The target was restriction endonuclease subunit S from bacteria, possibly just one domain of it.

Target sequence: MTVFKPVKLKPHIRQIRGIAFKPSEVTGAPFDGSIAILKANNITDTGLDDSSLIYIDARKVKKDQLIKSGDILLAASSGSKKVIEKNIYFHKDYLGTFGAFCKLVRPKPELHPEYLKHFFKTVYYRNAIERSVQGVNINNLKNEHLDNLEIPLPLLNDQIRIAHLLSKVERLIAQRKPLFA

Starting minibinder: MRRFRFDFDDDFDFDFFSFDDFYDDLVDYIFNFPSNPPDEEGRRKFKERMEQFSEKNPSEETKELFEELDEFLFG

Predicted structure:
């Protein structure tokens, strides 16, 4: 295995802010032309919790704020460091957007999305985020906290191979999960 | 705090059989390898633990996966 010097994440990702909205602009049920808004409480260790969603007129959402396959959604502001550490990877386009207290990470073409997904599951990532966010009452995940992370960046084919192997392990775990919790 | 699973202290096999622990150890190993590559002894121990895990969790898919991992990491 070739040893690669880590590089900063900054040039290889886009970080997209969520929408700001007034309470009068959202509903608790979908309507024609509406789109879901994901919030920090929808991000869990076991995936997306969509049991309680709010909805907004899709015309109020910018194109870049629509969640696409390969995107990673994070909580960007919370009173809990544990919440800031959680993230959700989207395998498919999702008909939804996200609130201003979340952040979407979208890899650029030279960074494979599933490779980045696995990087965000490392102890390095969790420790780096814990050390970077500091607040008295609210922890804030700033752009520089992600931009300054270091990731090994092999050629795309190697990233795909690594992601493929790690995803096979994940699939094997999912097949056995009812008996081993 | 979870330990890396390549430690010699394995008095309780239950933790070794956890697929979640194996993934966590593997993902950390792969992403840390370029910055802190294992020495020859570390590679041997990791290979032994992969083989032990495969023997205790036999399936065609598990065997093929660990052969691919062995080639990728040590080939």
């Amino acid at each position: 295995m070739t040893v690669f010097k880590p590089v900063k994440l900054k040039p290889h990702i886009r970080q997209i802010r969520g929408i700001a909205f007034k309470p009068s602009e959202v509903t608790g049920a979908p309507f024609d032309g509406s789109i879901a808004i994901l919030k920090a409480n929808n991000i869990t260790d076991t995936g997306l919790d969509d049991s309680s969603l709010i909805y907004i007129d899709a015309r109020k959402v910018k194109k870049d704020q629509l969640i696409k396959s390969g995107d990673i959604l994070l909580a960007a502001s919370s009173g809990s460091k544990k919440v800031i550490e959680k993230n959700i990877y989207f395998h498919k386009d999702y008909l939804g957007t996200f609130g201003a207290f979340c952040k979407l990470v979208r890899p650029k073409p030279e960074l494979h999305p599933e490779y980045l997904k696995h990087f965000f599951k490392t102890v390095y990532y969790r420790n780096a985020i814990e050390r970077s966010v500091q607040g008295v009452n609210i922890n804030n995940l700033k752009n520089e906290h992600l931009d300054n992370l270091e990731i090994p960046l092999p050629l795309l084919n190697d990233q795909i191979r690594i992601a493929h192997l790690l995803s096979k392990v994940e699939r094997l775990i999912a097949q056995r999960k009812p008996l081993f919790a | 705090m979870r330990r890396f699973r390549f430690d010699f202290d394995d008095d309780f096999d239950f933790d070794f059989f956890s697929f979640d622990d194996f993934y966590d150890d593997l993902v950390d190993y792969i992403f840390n390898f370029p910055s802190n590559p294992p020495d020859e002894e570390g590679r041997r121990k990791f290979k032994e633990r992969m083989e032990q895990f495969s023997e205790k969790n036999p399936s065609e898919e598990t065997k093929e996966l660990f052969e691919e991992l062995d080639e990728f990491l040590f080939g």

All structures and binding effects here, however plausible, were computed rather than measured.

Introducing D10->P into the binder left its predicted affinity about the same. Position 10 sat in a loop and made no lasting contact with the target as either aspartate or proline. The binder's E61 picked up a contact with target L172, but the starting design remained the current lead.

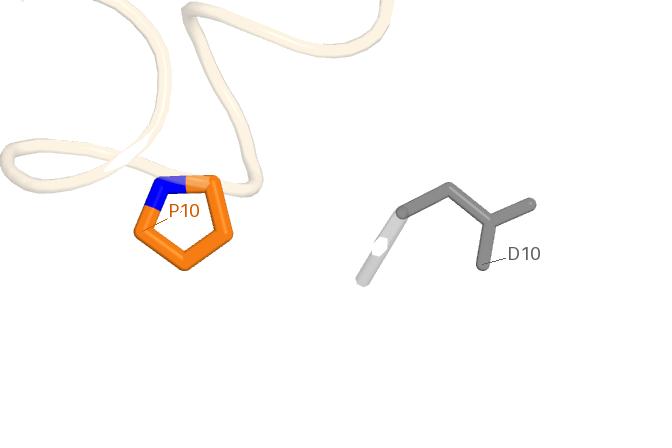
D10->P, with the old binder overlaid on the new pose and the old side chain gray, the new one orange and target residues blue, though none is near enough to appear here. Throughout, dashed lines are the polar contacts of just the one model drawn; the description keeps to bonds found in a majority of the models.

The predicted effect of I30->Q on binding was strongly unfavorable. In the binder's first helix, I30 had rested against target I162 and L166. With glutamine there was no reliable pose to inspect, but a polar amide probably suited those greasy side chains poorly, since they offered no hydrogen bonds to replace those it made with water. I30 stayed.

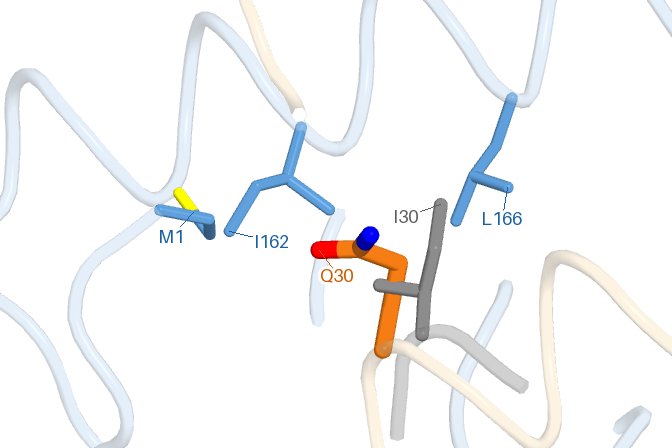
I30->Q with target M1, I162 and L166.

P34->L was predicted to strengthen binding greatly. At the end of the first helix, the proline had touched target V3, F4 and P152. Leucine kept F4 and P152, reached M1, Y115 and I162, and formed a backbone-to-backbone hydrogen bond with F4. The binder's P37 took over the V3 contact, and its E61 met target L172.

Leucine likely filled this hydrophobic patch better than the compact proline ring could. It also has the backbone NH that proline lacks, which may have helped it pair with the target's backbone. This mutant became the current lead.

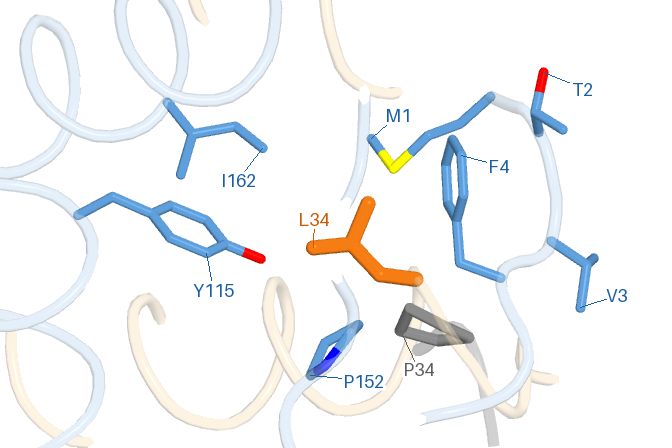
P34->L among target M1, T2, V3, F4, Y115, P152 and I162.

Introducing D20->E + D25->E raised the predicted affinity further. Both positions lay in the first helix. D20 had formed a salt bridge with target K177, whereas E20 lay against target I173 instead. Position 25 had no persistent target contact before or after, and farther away the binder's E68 gained a hydrogen bond to target H164.

Glutamate's extra methylene offers more nonpolar surface, and it generally suits a helix better than aspartate does. Either property could have outweighed the lost salt bridge, but the edits came together, so neither could be credited alone. Both joined L34 in the current lead.

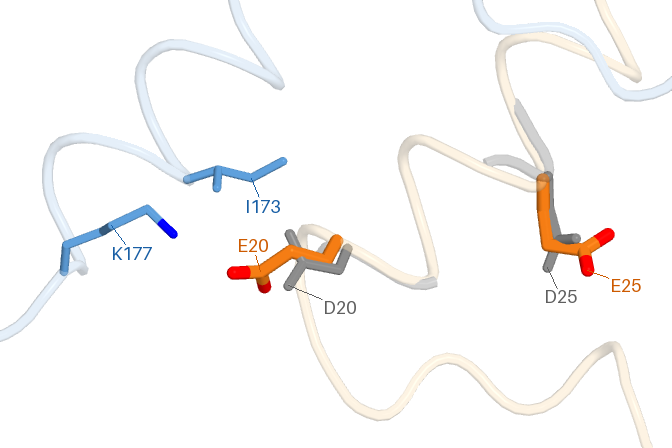
D20->E + D25->E with target I173 and K177.

For F72->Y, the computed effect on binding was essentially nil. In the binder's third helix, F72 had lain against target M1, R161, I162 and L165. Tyrosine lost M1 but held the rest, suggesting that the shared aromatic ring did the useful work and the hydroxyl added little. The current lead kept phenylalanine.

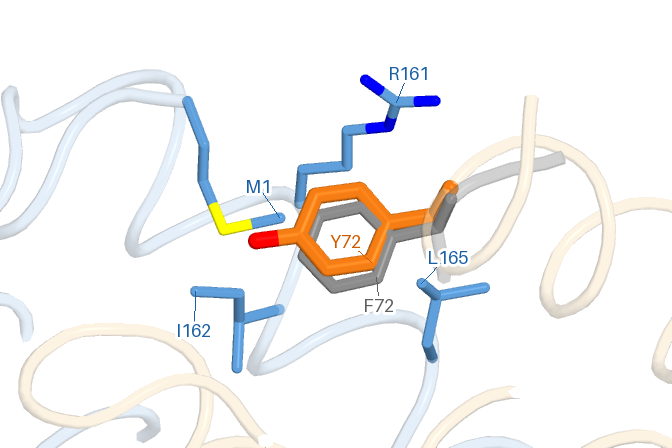
F72->Y beside target M1, R161, I162 and L165.

D28->N + F72->Y left predicted binding about where it was, and the pair was not kept. D28, in the first helix, had touched target V123 and hydrogen-bonded to its backbone. Asparagine did both as well, so this contact apparently did not need a negative charge. Y72 behaved as it had alone.

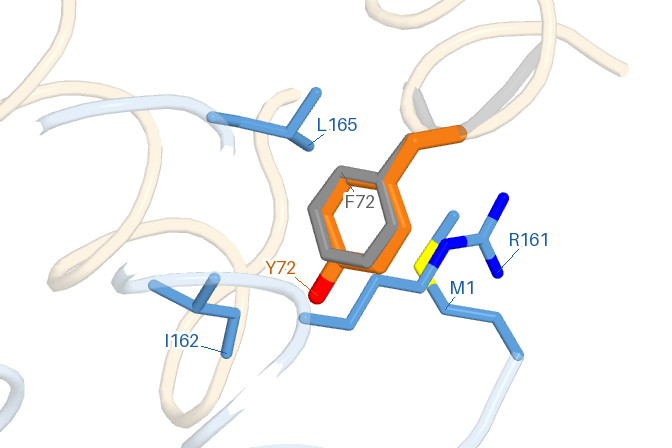
The F72->Y edit of this pair, with target M1, R161, I162 and L165.

Introducing S35->A + E60->P made no real difference to predicted affinity. Next to L34, serine and alanine both touched target P6. Position 60, in the third helix, had no stable target contact with either residue. Proline often disrupts helices, but it may have been tolerated because this position was near the start of one. The binder's E64 gained a salt bridge with target K168, yet the current lead stood.

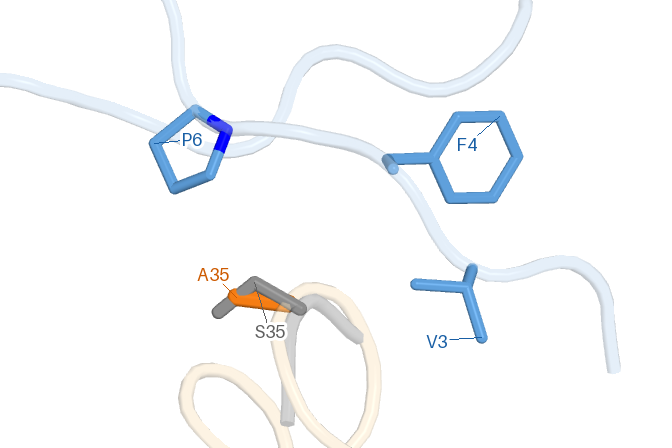
S35->A near target V3, F4 and P6.

The modelled effect of S59->E on binding was neutral. This loop serine had made no regular contact with the target, while glutamate reached target R176 and formed a salt bridge. Such pairs can be worth little when exposed, because water already solvates both charges well, and that may have been the case here. The edit was dropped.

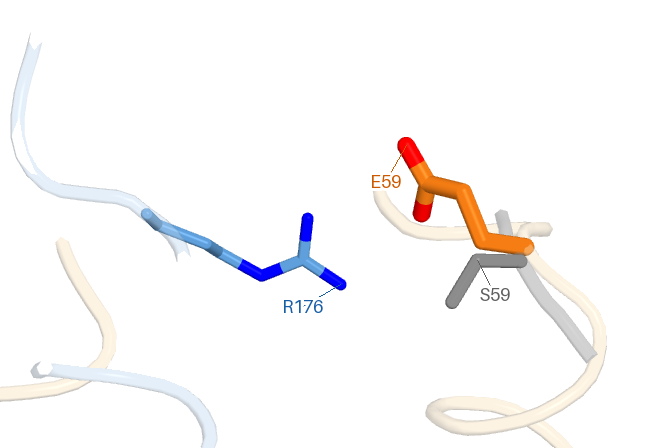
S59->E and target R176.

E61->D + F72->Y was predicted to leave binding largely unchanged. E61, in the third helix, had leaned on target L172, but the shorter aspartate only grazed L172 and Q175. Y72 again retained target R161, I162 and L165 without M1. Neither loss seemed to matter much, and the current lead was retained.

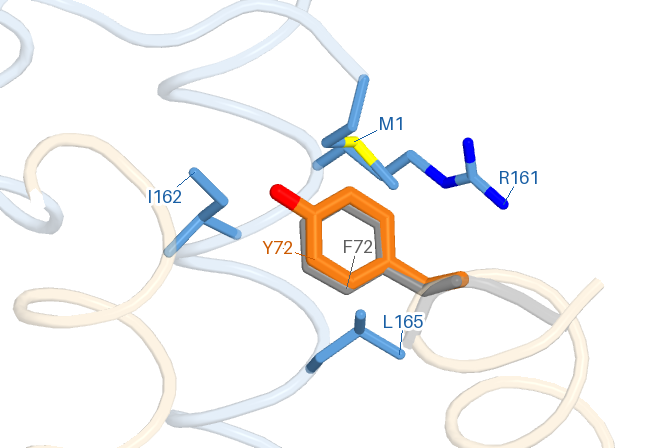
F72->Y from this mutant, alongside target M1, R161, I162 and L165.

Introducing S35->A + F72->Y kept the predicted affinity near that of the current lead. A35 preserved the serine's contact with target P6, and Y72 sat against the same target residues as in earlier mutants. Taking a hydroxyl from one site and adding one at the other offered no reason to switch.

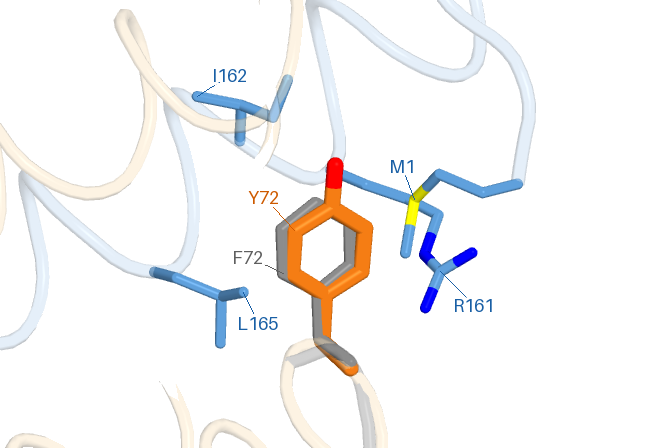
F72->Y, here paired with S35->A, next to target M1, R161, I162 and L165.

For S35->A + S54->A, the predicted effect on binding was negligible. Position 35 still touched target P6, while position 54, in the binder's second helix, formed no lasting target contact either way. Alanine usually favors a helix more than serine does, but no benefit showed, and both serines stayed.

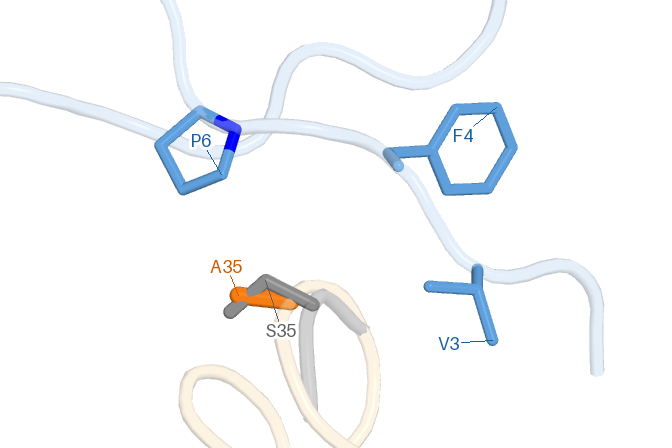
The S35->A edit of this pair, with target V3, F4 and P6.

S59->E + F72->Y left computed binding much the same. E59 again formed the salt bridge to target R176 that serine had lacked, and Y72 again gave up only target M1. Each edit had been neutral alone, and combining them did not displace the current lead.

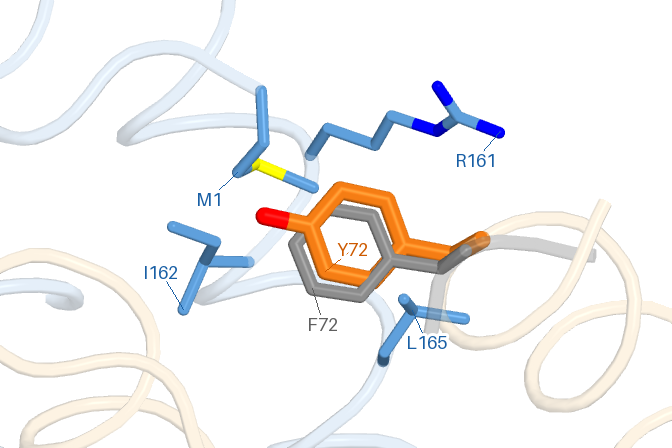
F72->Y, here paired with S59->E, against target M1, R161, I162 and L165.

Introducing E61->D by itself had little effect on predicted affinity. Shortening the side chain while keeping its charge reduced the packing against target L172 to a light brush with L172 and Q175. That suggested the glutamate's contact contributed little, although E61 remained in the current lead.

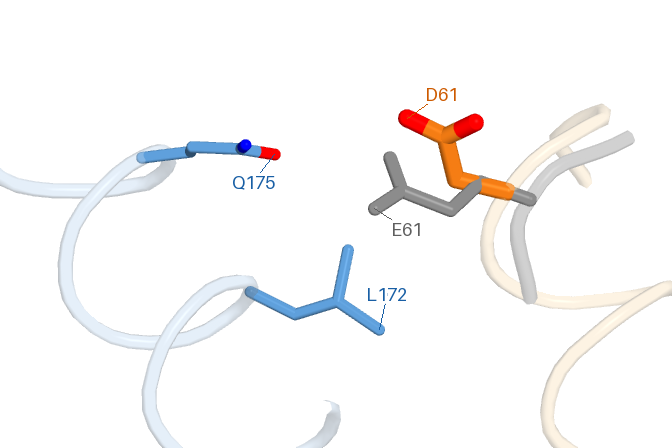
E61->D near target L172 and Q175.

The predicted effect of F72->I on binding was unfavorable. Isoleucine held on to target R161 and L165 but lost both M1 and I162. New contacts elsewhere, binder L65 against target L165 and a salt bridge from binder E71 to target R161, did not compensate.

Tyrosine had also lost M1 without a penalty, so the likelier cause was losing I162 or the broad aromatic face. Isoleucine is hydrophobic too, but it is shorter and branches close to the backbone, and it probably could not span the same surface. F72 stayed.

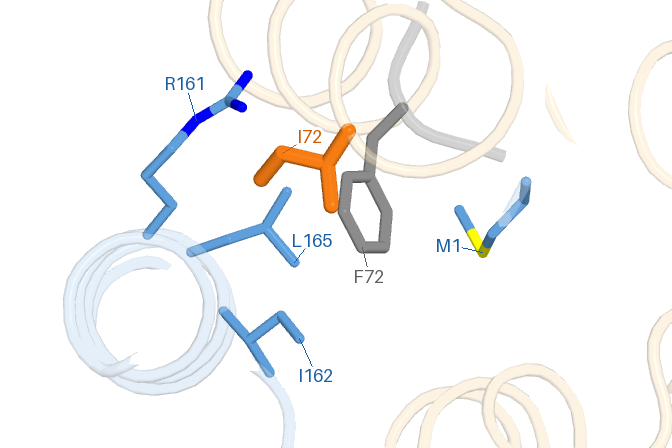
F72->I with target M1, R161, I162 and L165.

S35->A alone was expected to bind about as well as the current lead. Alanine touched target P6 just as serine had, matching the paired mutants and suggesting that the hydroxyl was dispensable. The edit was not carried forward.

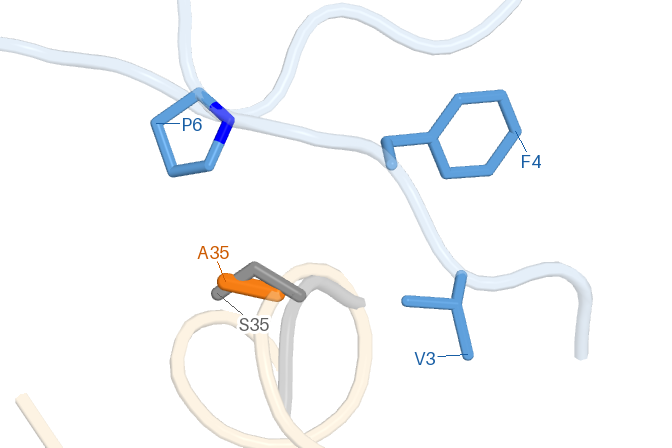
S35->A beside target V3, F4 and P6.

Introducing F31->L + E61->D lowered the predicted affinity. In the first helix, F31 had nestled among target Y115, H118, F119, T122 and P152, and leucine lost H118 and P152. D61 again only skimmed target L172 and Q175. Binder V27 gained a contact with target T122, and binder L34 with target P154, but these did not make up the difference.

Because E61->D had been neutral alone, F31->L was the likely cause. The smaller, nonaromatic side chain presumably underfilled a site lined with rings. Neither edit was kept.

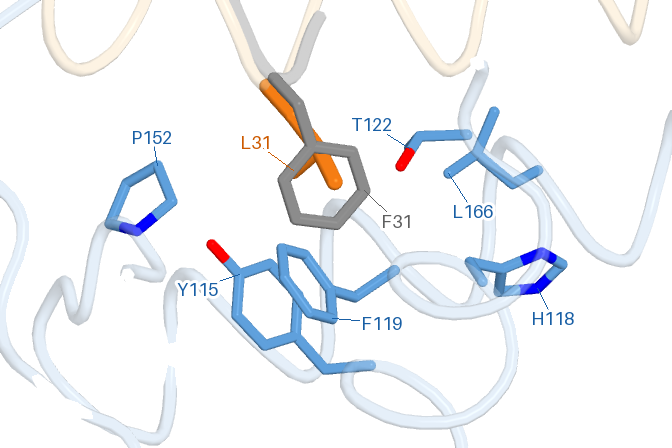
F31->L among target Y115, H118, F119, T122, P152 and L166.

The best design overall carried P34->L + D20->E + D25->E. It had a confidently modelled interface and was predicted to bind far better than the starting design.

Final minibinder: MRRFRFDFDDDFDFDFFSFEDFYDELVDYIFNFLSNPPDEEGRRKFKERMEQFSEKNPSEETKELFEELDEFLFG

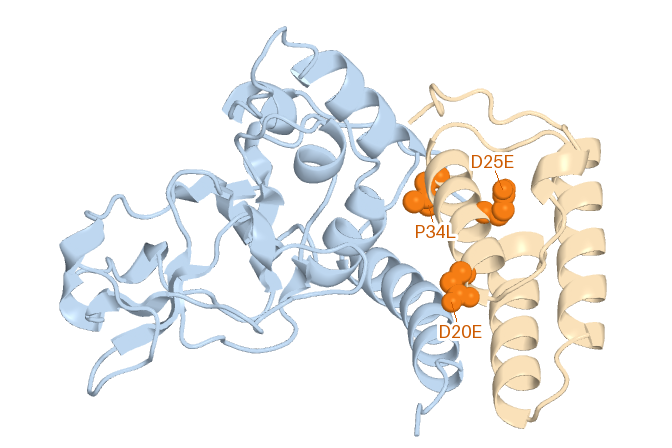
The final complex, with the target pale blue, the binder pale orange and side chains that differ from the start shown as orange spheres.

For this target, the predictions favored well-fitted hydrophobic side chains on the binder's first and third helices. They favored an aliphatic residue at 30 against target I162 and L166, phenylalanine at 31 in the site around target Y115, H118 and F119, and leucine at 34, with its backbone bonded to target F4. Position 72 did best with an aromatic ring, either phenylalanine or tyrosine, across target R161, I162 and L165. Glutamates at 20 and 25 were favored as a pair, and position 28 accepted aspartate or asparagine for its hydrogen bond to the backbone of target V123.

The binder's F19, F22, Y23, L26, V27, L65 and L69 supplied further packing, with Y23 also hydrogen-bonding to target H118 and E68 pairing with target K168. None was varied, so their importance was inferred only from the modelled contacts.

The predictions argued against a polar residue at 30, proline at 34, and smaller aliphatic replacements for the rings at 31 and 72. They gave little reason to chase extra salt bridges or to fine-tune positions 10, 35, 54, 59, 60 and 61.